# Reading a nanobody interface with an AlpA family regulator

The starting design is a 126-residue nanobody that sits against a mostly helical surface of its target, a bacterial transcriptional regulator of the AlpA family.

Target sequence: MSTSTSEGQILTIKQVADYLKVTERTIYRLAAAKRIPAFKVGGTWRFSRADIDSWIKQQSMEALDPSREEEYTGKSQINDGERK

Starting binder: EVQLVESGGGVVQPGGSLRLSCAASGFTITDYHMHWVRQAPGKGPEWVSSIISKEGRTLYADSVKGRFTISRDNSKNTLYLQMNSLRPEDTALYYCARTRWVLDPETITLKQDVYSSQGTLVTVSS

Co-folded model of the target and the binder:
């Protein structure tokens, strides 16, 4: 059994939802709001795996790299709380 | 109770290698996205690498790609970072984090719920 990962793979909403561990409705809403890289083929949403991976990197950088830590140089827990 | 405990930090010469471990308890690491983050002295935190929940796809910052490898051992509920070809600029406090994505329905934005460990120091110097 081969385990190689395809970088050129085109994903469906279900595959992206499974990948990100969110609901399909969440992915649909993000795509419709232009908040996740997506395109349409024949009226259905499709996603490039490479674009999704780049997007995940950007989301992770923003969540785990808060912009104003320079003045606080000691050891600290980094909890980036963009929550309500 | 949720815990993340790192080990494996230390002092190493340039070109050397270290392997960091992050043992998780209170949750299953494959249910979350797991990350390594580092913070160099006098700088803000910098994302290093991630392994994405069940499927285990790995992602790397450009600065470490080809030198660092994130992995996990699900039977030990432990996350690893293999760091090769270390450089003085890799000197930092390294910590692991878990995230889960939550949709904010009011703004249609994806937020991350983050829990982080305290960190282990890696020093690369002669």
């Amino acid at each position: 059994m081969s385990t190689s990962t395809s970088e050129g793979q085109i994903l469906t909403i279900k595959q992206v939802a499974d990948y990100l561990k969110v609901t399909e409705r969440t992915i649909y809403r993000l795509a419709a709001a232009k908040r996740i890289p997506a395109f349409k083929v024949g009226g259905t949403w499709r996603f490039s795996r490479a674009d999704i991976d780049s997007w995940i990197k950007q989301q992770s950088m923003e969540a785990l790299d808060p912009s104003r830590e320079e003045e606080y140089t000691g050891k600290s827990q980094i909890n980036d709380g963009e929550r309500k | 109770e949720v815990q993340l405990v790192e080990s494996g930090g230390g002092v190493v010469q340039p070109g050397g290698s270290l392997r960091l471990s992050c043992a998780a308890s209170g949750f299953t690491i494959t249910d979350y996205h797991m990350h390594w983050v580092r913070q160099a002295p006098g700088k803000g935190p910098e994302w290093v690498s991630s392994i994405i929940s069940k499927e285990g796809r790995t992602l790397y910052a450009d600065s470490v790609k080809g030198r660092f490898t994130i992995s996990r051992d699900n039977s030990k509920n432990t996350l690893y970072l293999q760091m090769n070809s270390l450089r003085p600029e890799d000197t930092a406090l390294y910590y692991c984090a878990r995230t889960r994505w939550v949709l904010d329905p009011e703004t249609i934005t994806l937020k991350q719920d983050v829990y982080s460990s305290q960190g282990t120091l890696v020093t690369v110097s002669s």

All structures and binding effects here are computed, not measured. Numbering is sequential along each chain and follows no antibody scheme.

Binder H33 hydrogen bonds to the backbone of target L20, while binder W101, L103 and L110 cover a hydrophobic patch that includes target L20, L30 and W55. Binder H35, V37 and V114 gather around target L64. Each round changes the baseline, meaning the best binder so far.

## Charged edges and the patch at target L64

Round 1. Should K to R at position 54, with T to I at position 107, be avoided?

Result: Yes, predicted binding drops. Binder K54 lies near the like charge of target K21, and binder T107 grazes target R35. Arginine keeps the positive charge, but the variant has no reliable pose to explain the loss.

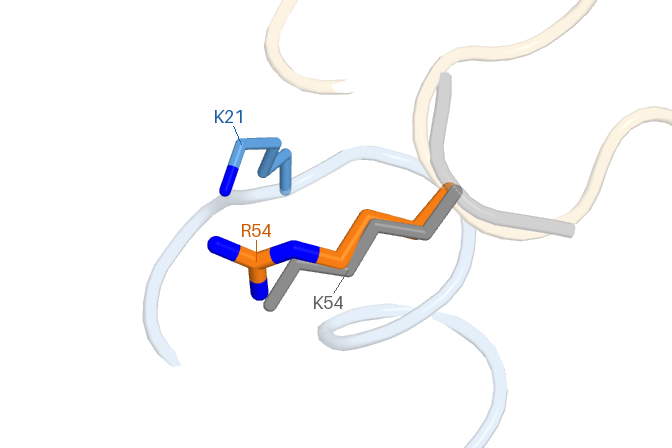
K to R at position 54 near target K21, overlaid on the earlier pose, with the old side chain gray, the new one orange and the target blue. Here and below, any dashes link polar atoms that lie close in one sampled model; the description keeps to bonds found in a majority of the models.

Round 2. Do R to S at position 57, L to R at position 110 and Y to P at position 115 make a better or a worse binder?

Result: A worse binder, by prediction. In the baseline, R57 forms a salt bridge with target D53, L110 rests on target L30 and W55, and Y115 makes no stable contact. Putting a charge on that hydrophobic patch may be costly, though the variant's placement is uncertain.

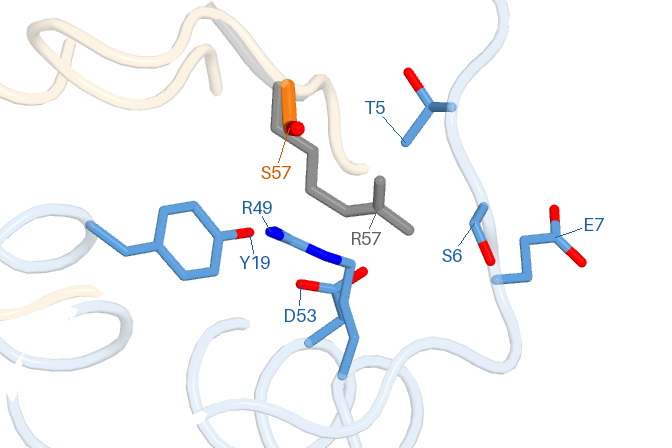
R to S at position 57, overlaid on the earlier pose, with target Y19, R49 and D53.

Round 3. Does V to L at position 114 enhance binding?

Result: No, it reduces modelled binding. Binder V114 sits against target L64, and the leucine variant cannot be placed with confidence. Both residues are hydrophobic, so size or shape may matter here.

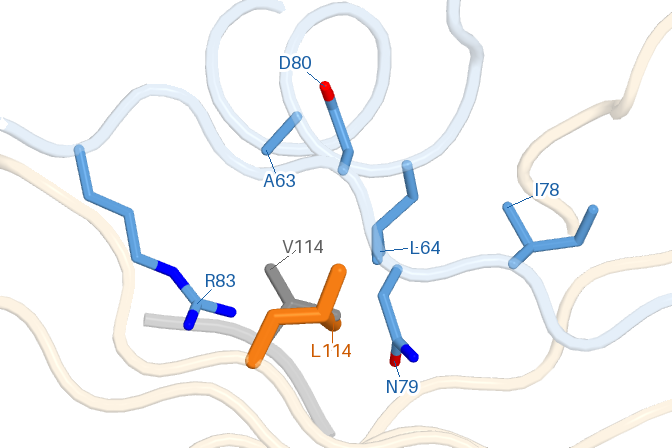
V to L at position 114, overlaid on the earlier pose, with target A63 and L64.

## Around target L20, K21 and R29

Round 4. Should S to Y at position 53, W to F at position 101 and Q to L at position 112 count as a gain-of-binding variant?

Result: Yes, the predicted gain is large, and this becomes the baseline. Binder Y53 leans on target K21, which serine only brushed, and the backbone of binder D31 gains a hydrogen bond to that lysine. Binder F101 keeps tryptophan's contacts with target L20, W55 and Q59. Binder L112 trades a hydrogen bond to the target Q59 backbone for packing against that residue. Better nonpolar fit may help, but the credit cannot be divided.

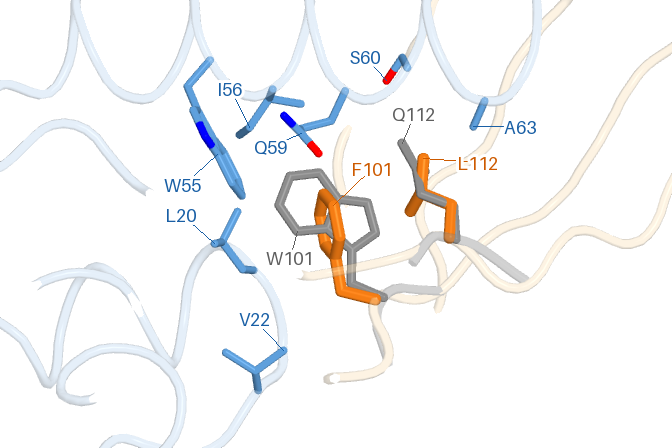
W to F at position 101 and Q to L at position 112, with target L20, W55, Q59 and A63.

Round 5. Would H to W at position 33, Y to G at position 53 and E to T at position 55 outcompete the baseline?

Result: No, the variant is expected to lose badly. In the baseline, H33 bonds to the target L20 backbone, Y53 covers target K21, and E55 pairs with target R49. No dependable pose emerges, but bulky tryptophan may be unable to reproduce histidine's hydrogen bond.

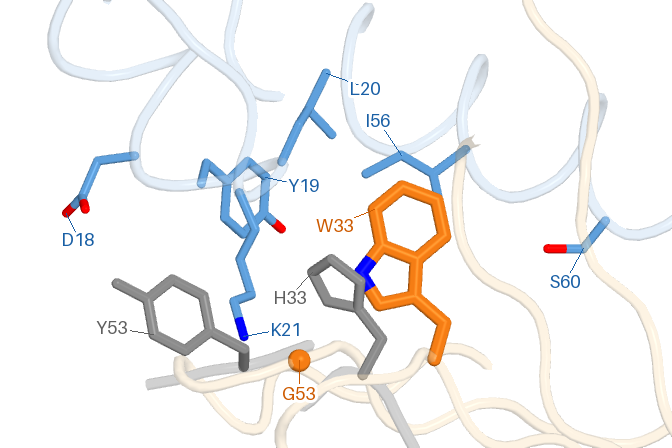
H to W at position 33 and Y to G at position 53, with target Y19, L20 and K21.

Round 6. Is Y to S at position 53, with L to F at position 103 and I to D at position 108, an upgrade?

Result: No, a large predicted downgrade. Binder S53 and F103 still touch target K21 and T26 respectively, but binder D31 loses its hydrogen bond. Binder D108 forms a salt bridge with target R29 in place of isoleucine's packing on target R29, L30 and A33, possibly a poor exchange.

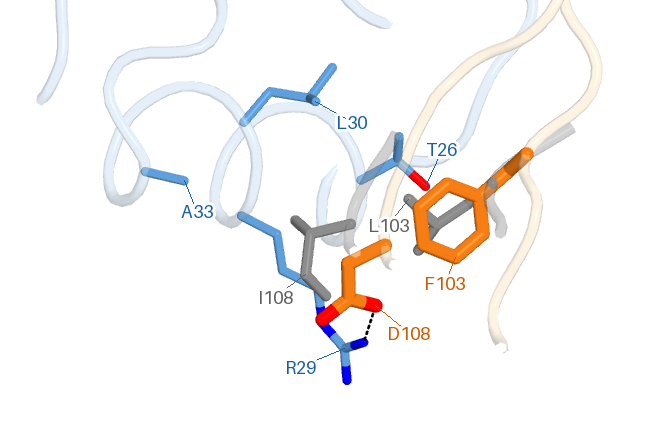
I to D at position 108 and L to F at position 103, with target T26, R29, L30 and A33.

Round 7. Should Y to S at position 53, I to E at position 108 and V to I at position 114 be avoided together?

Result: Yes, computed binding falls sharply. The old side chains lie against target K21, the helix around target L30, and target L64, respectively. The new contacts are uncertain, but a second loss involving an acid at binder position 108 suggests that it needs a hydrophobic residue.

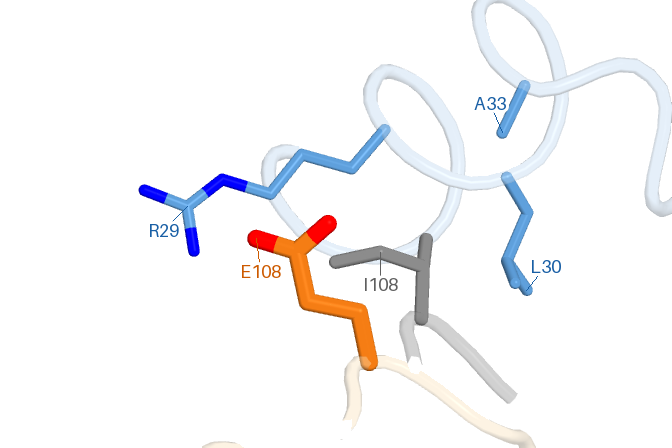
I to E at position 108, with target R29, L30 and A33.

## Along the helix bearing target D53 and Q59

Round 8. Is the binder better or worse with H to Q at position 35, R to S at position 57 and F to L at position 101?

Result: Neither; predicted binding stays comparable, and the baseline stands. Binder Q35 leaves target L64, and binder L101 retains only target L20. Binder S57 gives up the salt bridge to target D53 but hydrogen bonds to target R49, formerly a nearby like charge. The pose shifts, and new contacts, including binder L103 on target L30, may compensate.

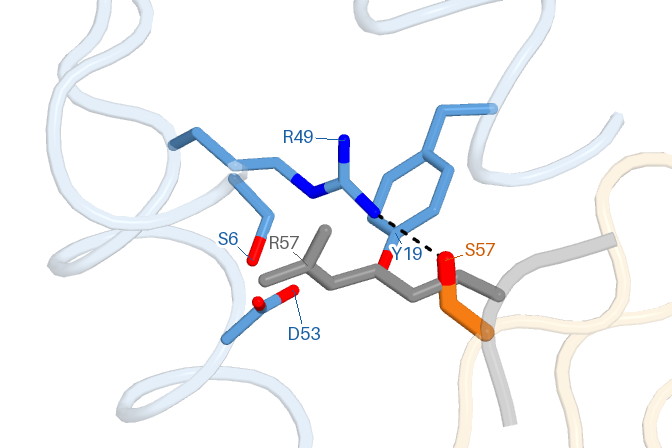
R to S at position 57, with target Y19, R49 and D53.

Round 9. Does combining D to P at position 31, Y to H at position 53 and L to I at position 112 enhance binding?

Result: No, it greatly reduces predicted binding. Binder H53 and I112 keep their predecessors' partners, but binder P31 lacks the backbone hydrogen bond to target K21. The pose also moves, and binder H33 lets go of target L20. Losing hold of these adjacent target residues is a plausible cause.

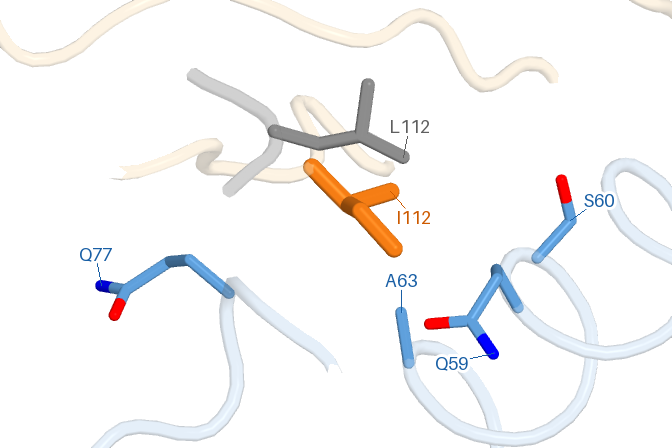
L to I at position 112, with target Q59, S60 and A63.

## The helices bearing target R29 and Y19

Round 10. Should R to Q at position 100, with L to F at position 103, be considered a gain-of-binding variant?

Result: Yes, it gains modelled binding, and both changes carry forward. Binder F103 spans target T26, R29 and L30, where leucine reached only T26. Binder Q100 skims target K21, whereas arginine had no stable partner. Either broader packing or less positive charge could help. The same phenylalanine appeared in round 6, making it a less likely cause of that loss.

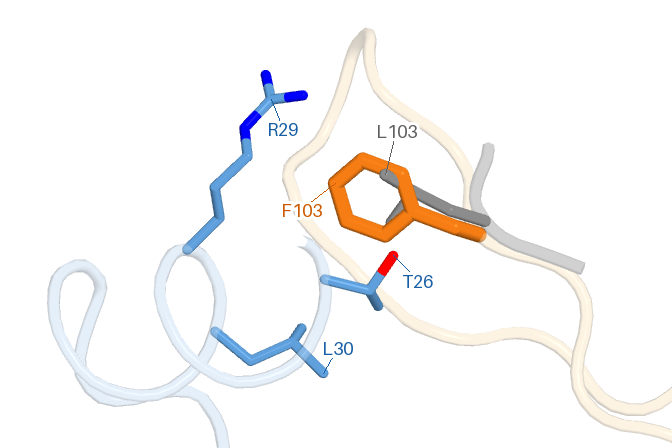
L to F at position 103, with target T26, R29 and L30.

Round 11. Would T to E at position 30, I to M at position 52 and P to E at position 105 outcompete the baseline?

Result: Yes, the prediction suggests so, and all three are kept. Flexible binder M52 retains target Y19 and also reaches target I56. Binder E105 forms a salt bridge with target R29, which proline hardly touched, and binder T109 settles against target R35. Binder position 30 has no steady contact before or after. Unlike in round 6, this charge pair leaves binder I108 in place, which may be why it suits the site.

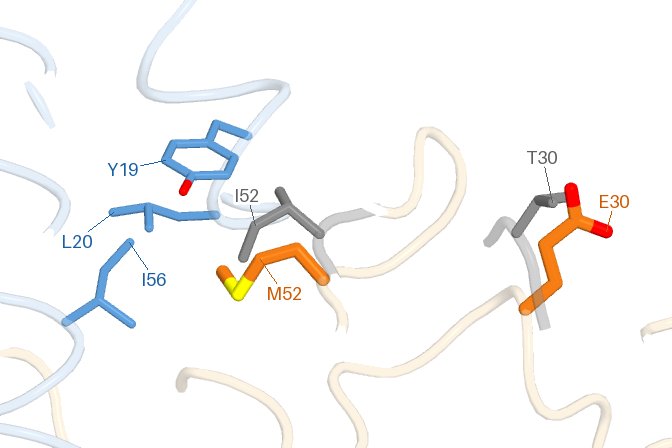
I to M at position 52 and T to E at position 30, with target Y19, L20 and I56.

Round 12. Is Y to S at position 53, on its own, an upgrade?

Result: No, more of a predicted sidegrade, so tyrosine stays. Binder Y53 rests on target D18 and K21, while serine only grazes target Y19 and K21 in a shifted pose. The ring seems dispensable here, which points toward the accompanying changes in rounds 6 and 7.

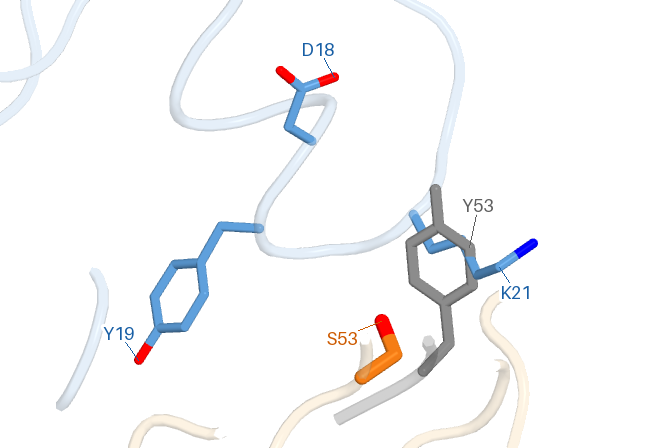
Y to S at position 53, with target D18, Y19 and K21.

## Across the central face to target R35

Round 13. Should R to N at position 57, with L to V at position 110, be avoided?

Result: Not necessarily; the pair is computed to be neutral and is not adopted. Binder N57 keeps packing against target Y19, shedding both the bridge to target D53 and the like charge beside target R49, effects that may cancel. Although the pose shifts, binder V110 still covers target L30 and W55.

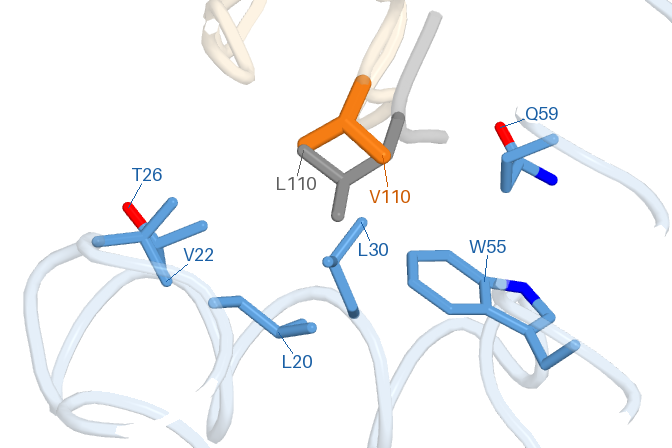
L to V at position 110, with target V22, L30 and W55.

Round 14. Do Y to R at position 53, F to T at position 103 and T to E at position 107 make a better or a worse binder?

Result: A far worse binder, as modelled. Binder R53 bonds to the target D18 backbone but brings positive charge beside target K21. Binder T103 loses the ring's contacts with target R29 and L30, and binder E107 loses a backbone hydrogen bond to target R35. In the shifted pose, binder D31 and H33 also lose their hydrogen bonds, so several causes are possible.

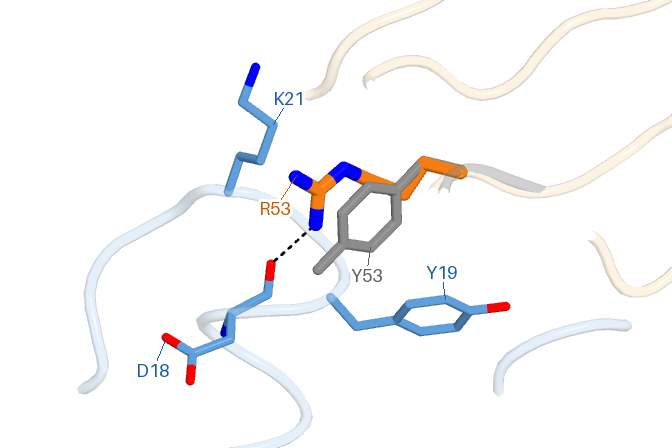
Y to R at position 53, with the old binder overlaid on the new pose beside target D18, Y19 and K21.

Round 15. Does S to V at position 50 enhance binding?

Result: Yes, it enhances predicted binding and joins the baseline. Serine scarcely reaches target S60, and valine has no lasting target contact, so its contacts do not explain the gain. The pose shifts, suggesting an indirect effect.

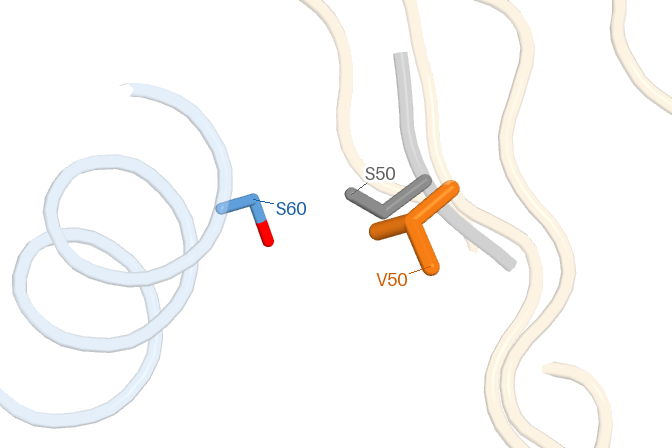
S to V at position 50, with target S60.

Round 16. Should R to K at position 57, T to S at position 109 and L to I at position 110 count as a gain-of-binding variant?

Result: No, the computed effect is neutral, and the baseline holds. Binder K57 keeps target Y19 but lacks the salt bridge, and binder S109 loosens the contact with target R35. Binder I110 gives up target V22 and T26 while retaining target L30 and W55, which may be the partners that matter.

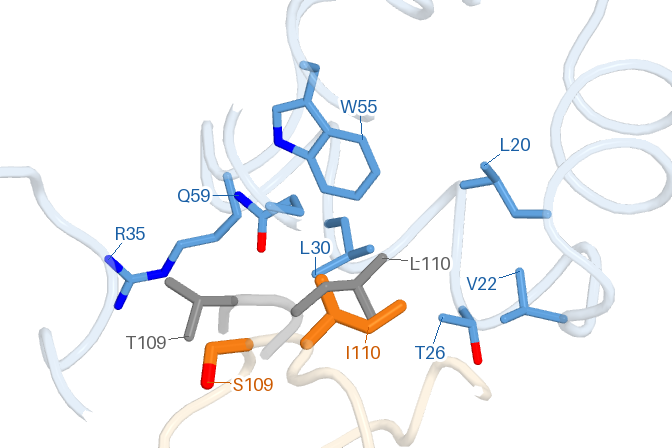
L to I at position 110 and T to S at position 109, with target L30, R35 and W55.

Round 17. Would H to V at position 33, Y to E at position 53 and R to Y at position 57 outcompete the baseline?

Result: No, the variant is predicted to lose by a wide margin. Binder V33 loses histidine's hold on target L20, binder E53 retains only target K21, and binder Y57 only target Y19. Backbone hydrogen bonds from binder D31 and I108 also vanish. Because positions 53 and 57 have tolerated other changes, replacing H33 is the leading suspect, though it is never tested alone.

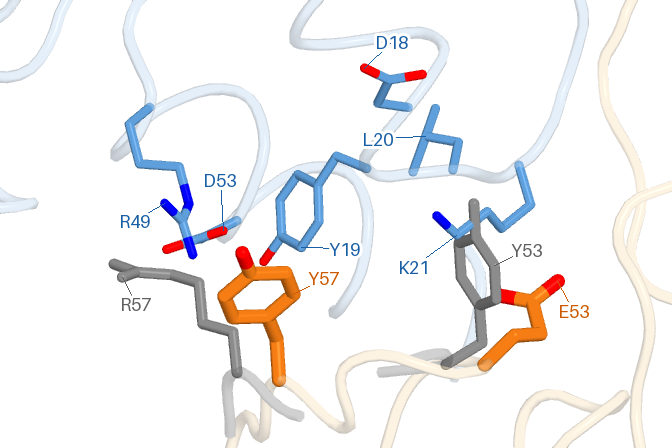
R to Y at position 57 and Y to E at position 53, with target Y19, K21, R49 and D53.

Round 18. Is T to E at position 109 an upgrade?

Result: No, a sidegrade in predicted binding, so threonine remains. Binder T109 lies against target R35, whereas glutamate only brushes target L30 and R35. Despite the opposite charges, no salt bridge appears.

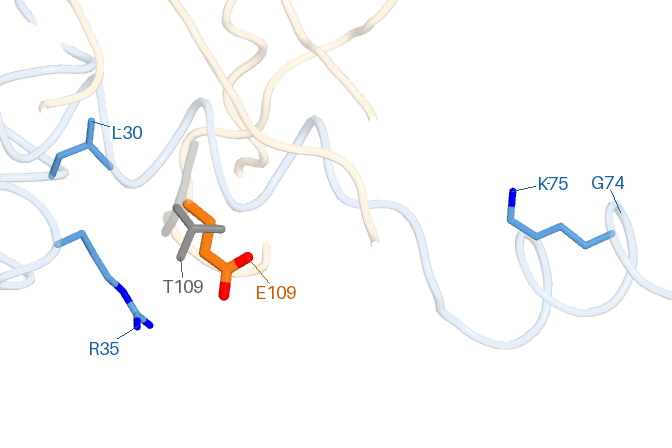
T to E at position 109, with target L30 and R35.

## The whole interface

The best design is the baseline set in round 15, which also carries the changes from rounds 4, 10 and 11. Its predicted binding is far better than that of the start, and its interface is modelled with confidence.

Final binder: EVQLVESGGGVVQPGGSLRLSCAASGFTIEDYHMHWVRQAPGKGPEWVSVIMYKEGRTLYADSVKGRFTISRDNSKNTLYLQMNSLRPEDTALYYCARTQFVFDEETITLKLDVYSSQGTLVTVSS

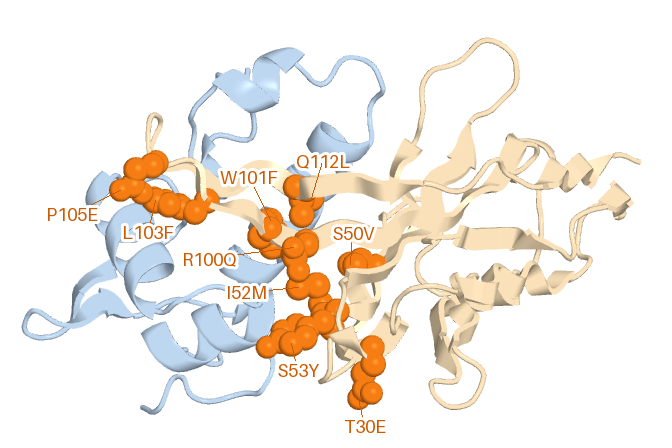
The final complex, with the target pale blue, the binder pale orange and side chains that differ from the start as orange spheres.

The predictions favor broad hydrophobic coverage. Binder F101 and L112 cover the region of target L20, W55, Q59 and A63, while binder F103 and I108 cover the helix around target R29. Binder position 110 accepts leucine, valine or isoleucine against target L30 and W55. Binder V37 and V114 meet target L64, and binder W47 and L59 line the same helix, although only V114 among these is tested.

Polar contacts appear most useful alongside that packing. The favored design has binder H33 bonded to the target L20 backbone, the binder D31 backbone bonded to target K21, and binder E105 paired with target R29. It also carries methionine at position 52 and valine at position 50, the only change with a predicted gain in isolation. Binder positions 57 and 109 are fairly permissive, and position 53 accepts tyrosine or serine.

The predictions disfavor leucine at binder position 114. With less certainty, because these changes come in combinations, they also argue against charge at binder positions 108 and 110, a small polar residue at position 103, and anything that pulls binder D31 and H33 away from target K21 and L20.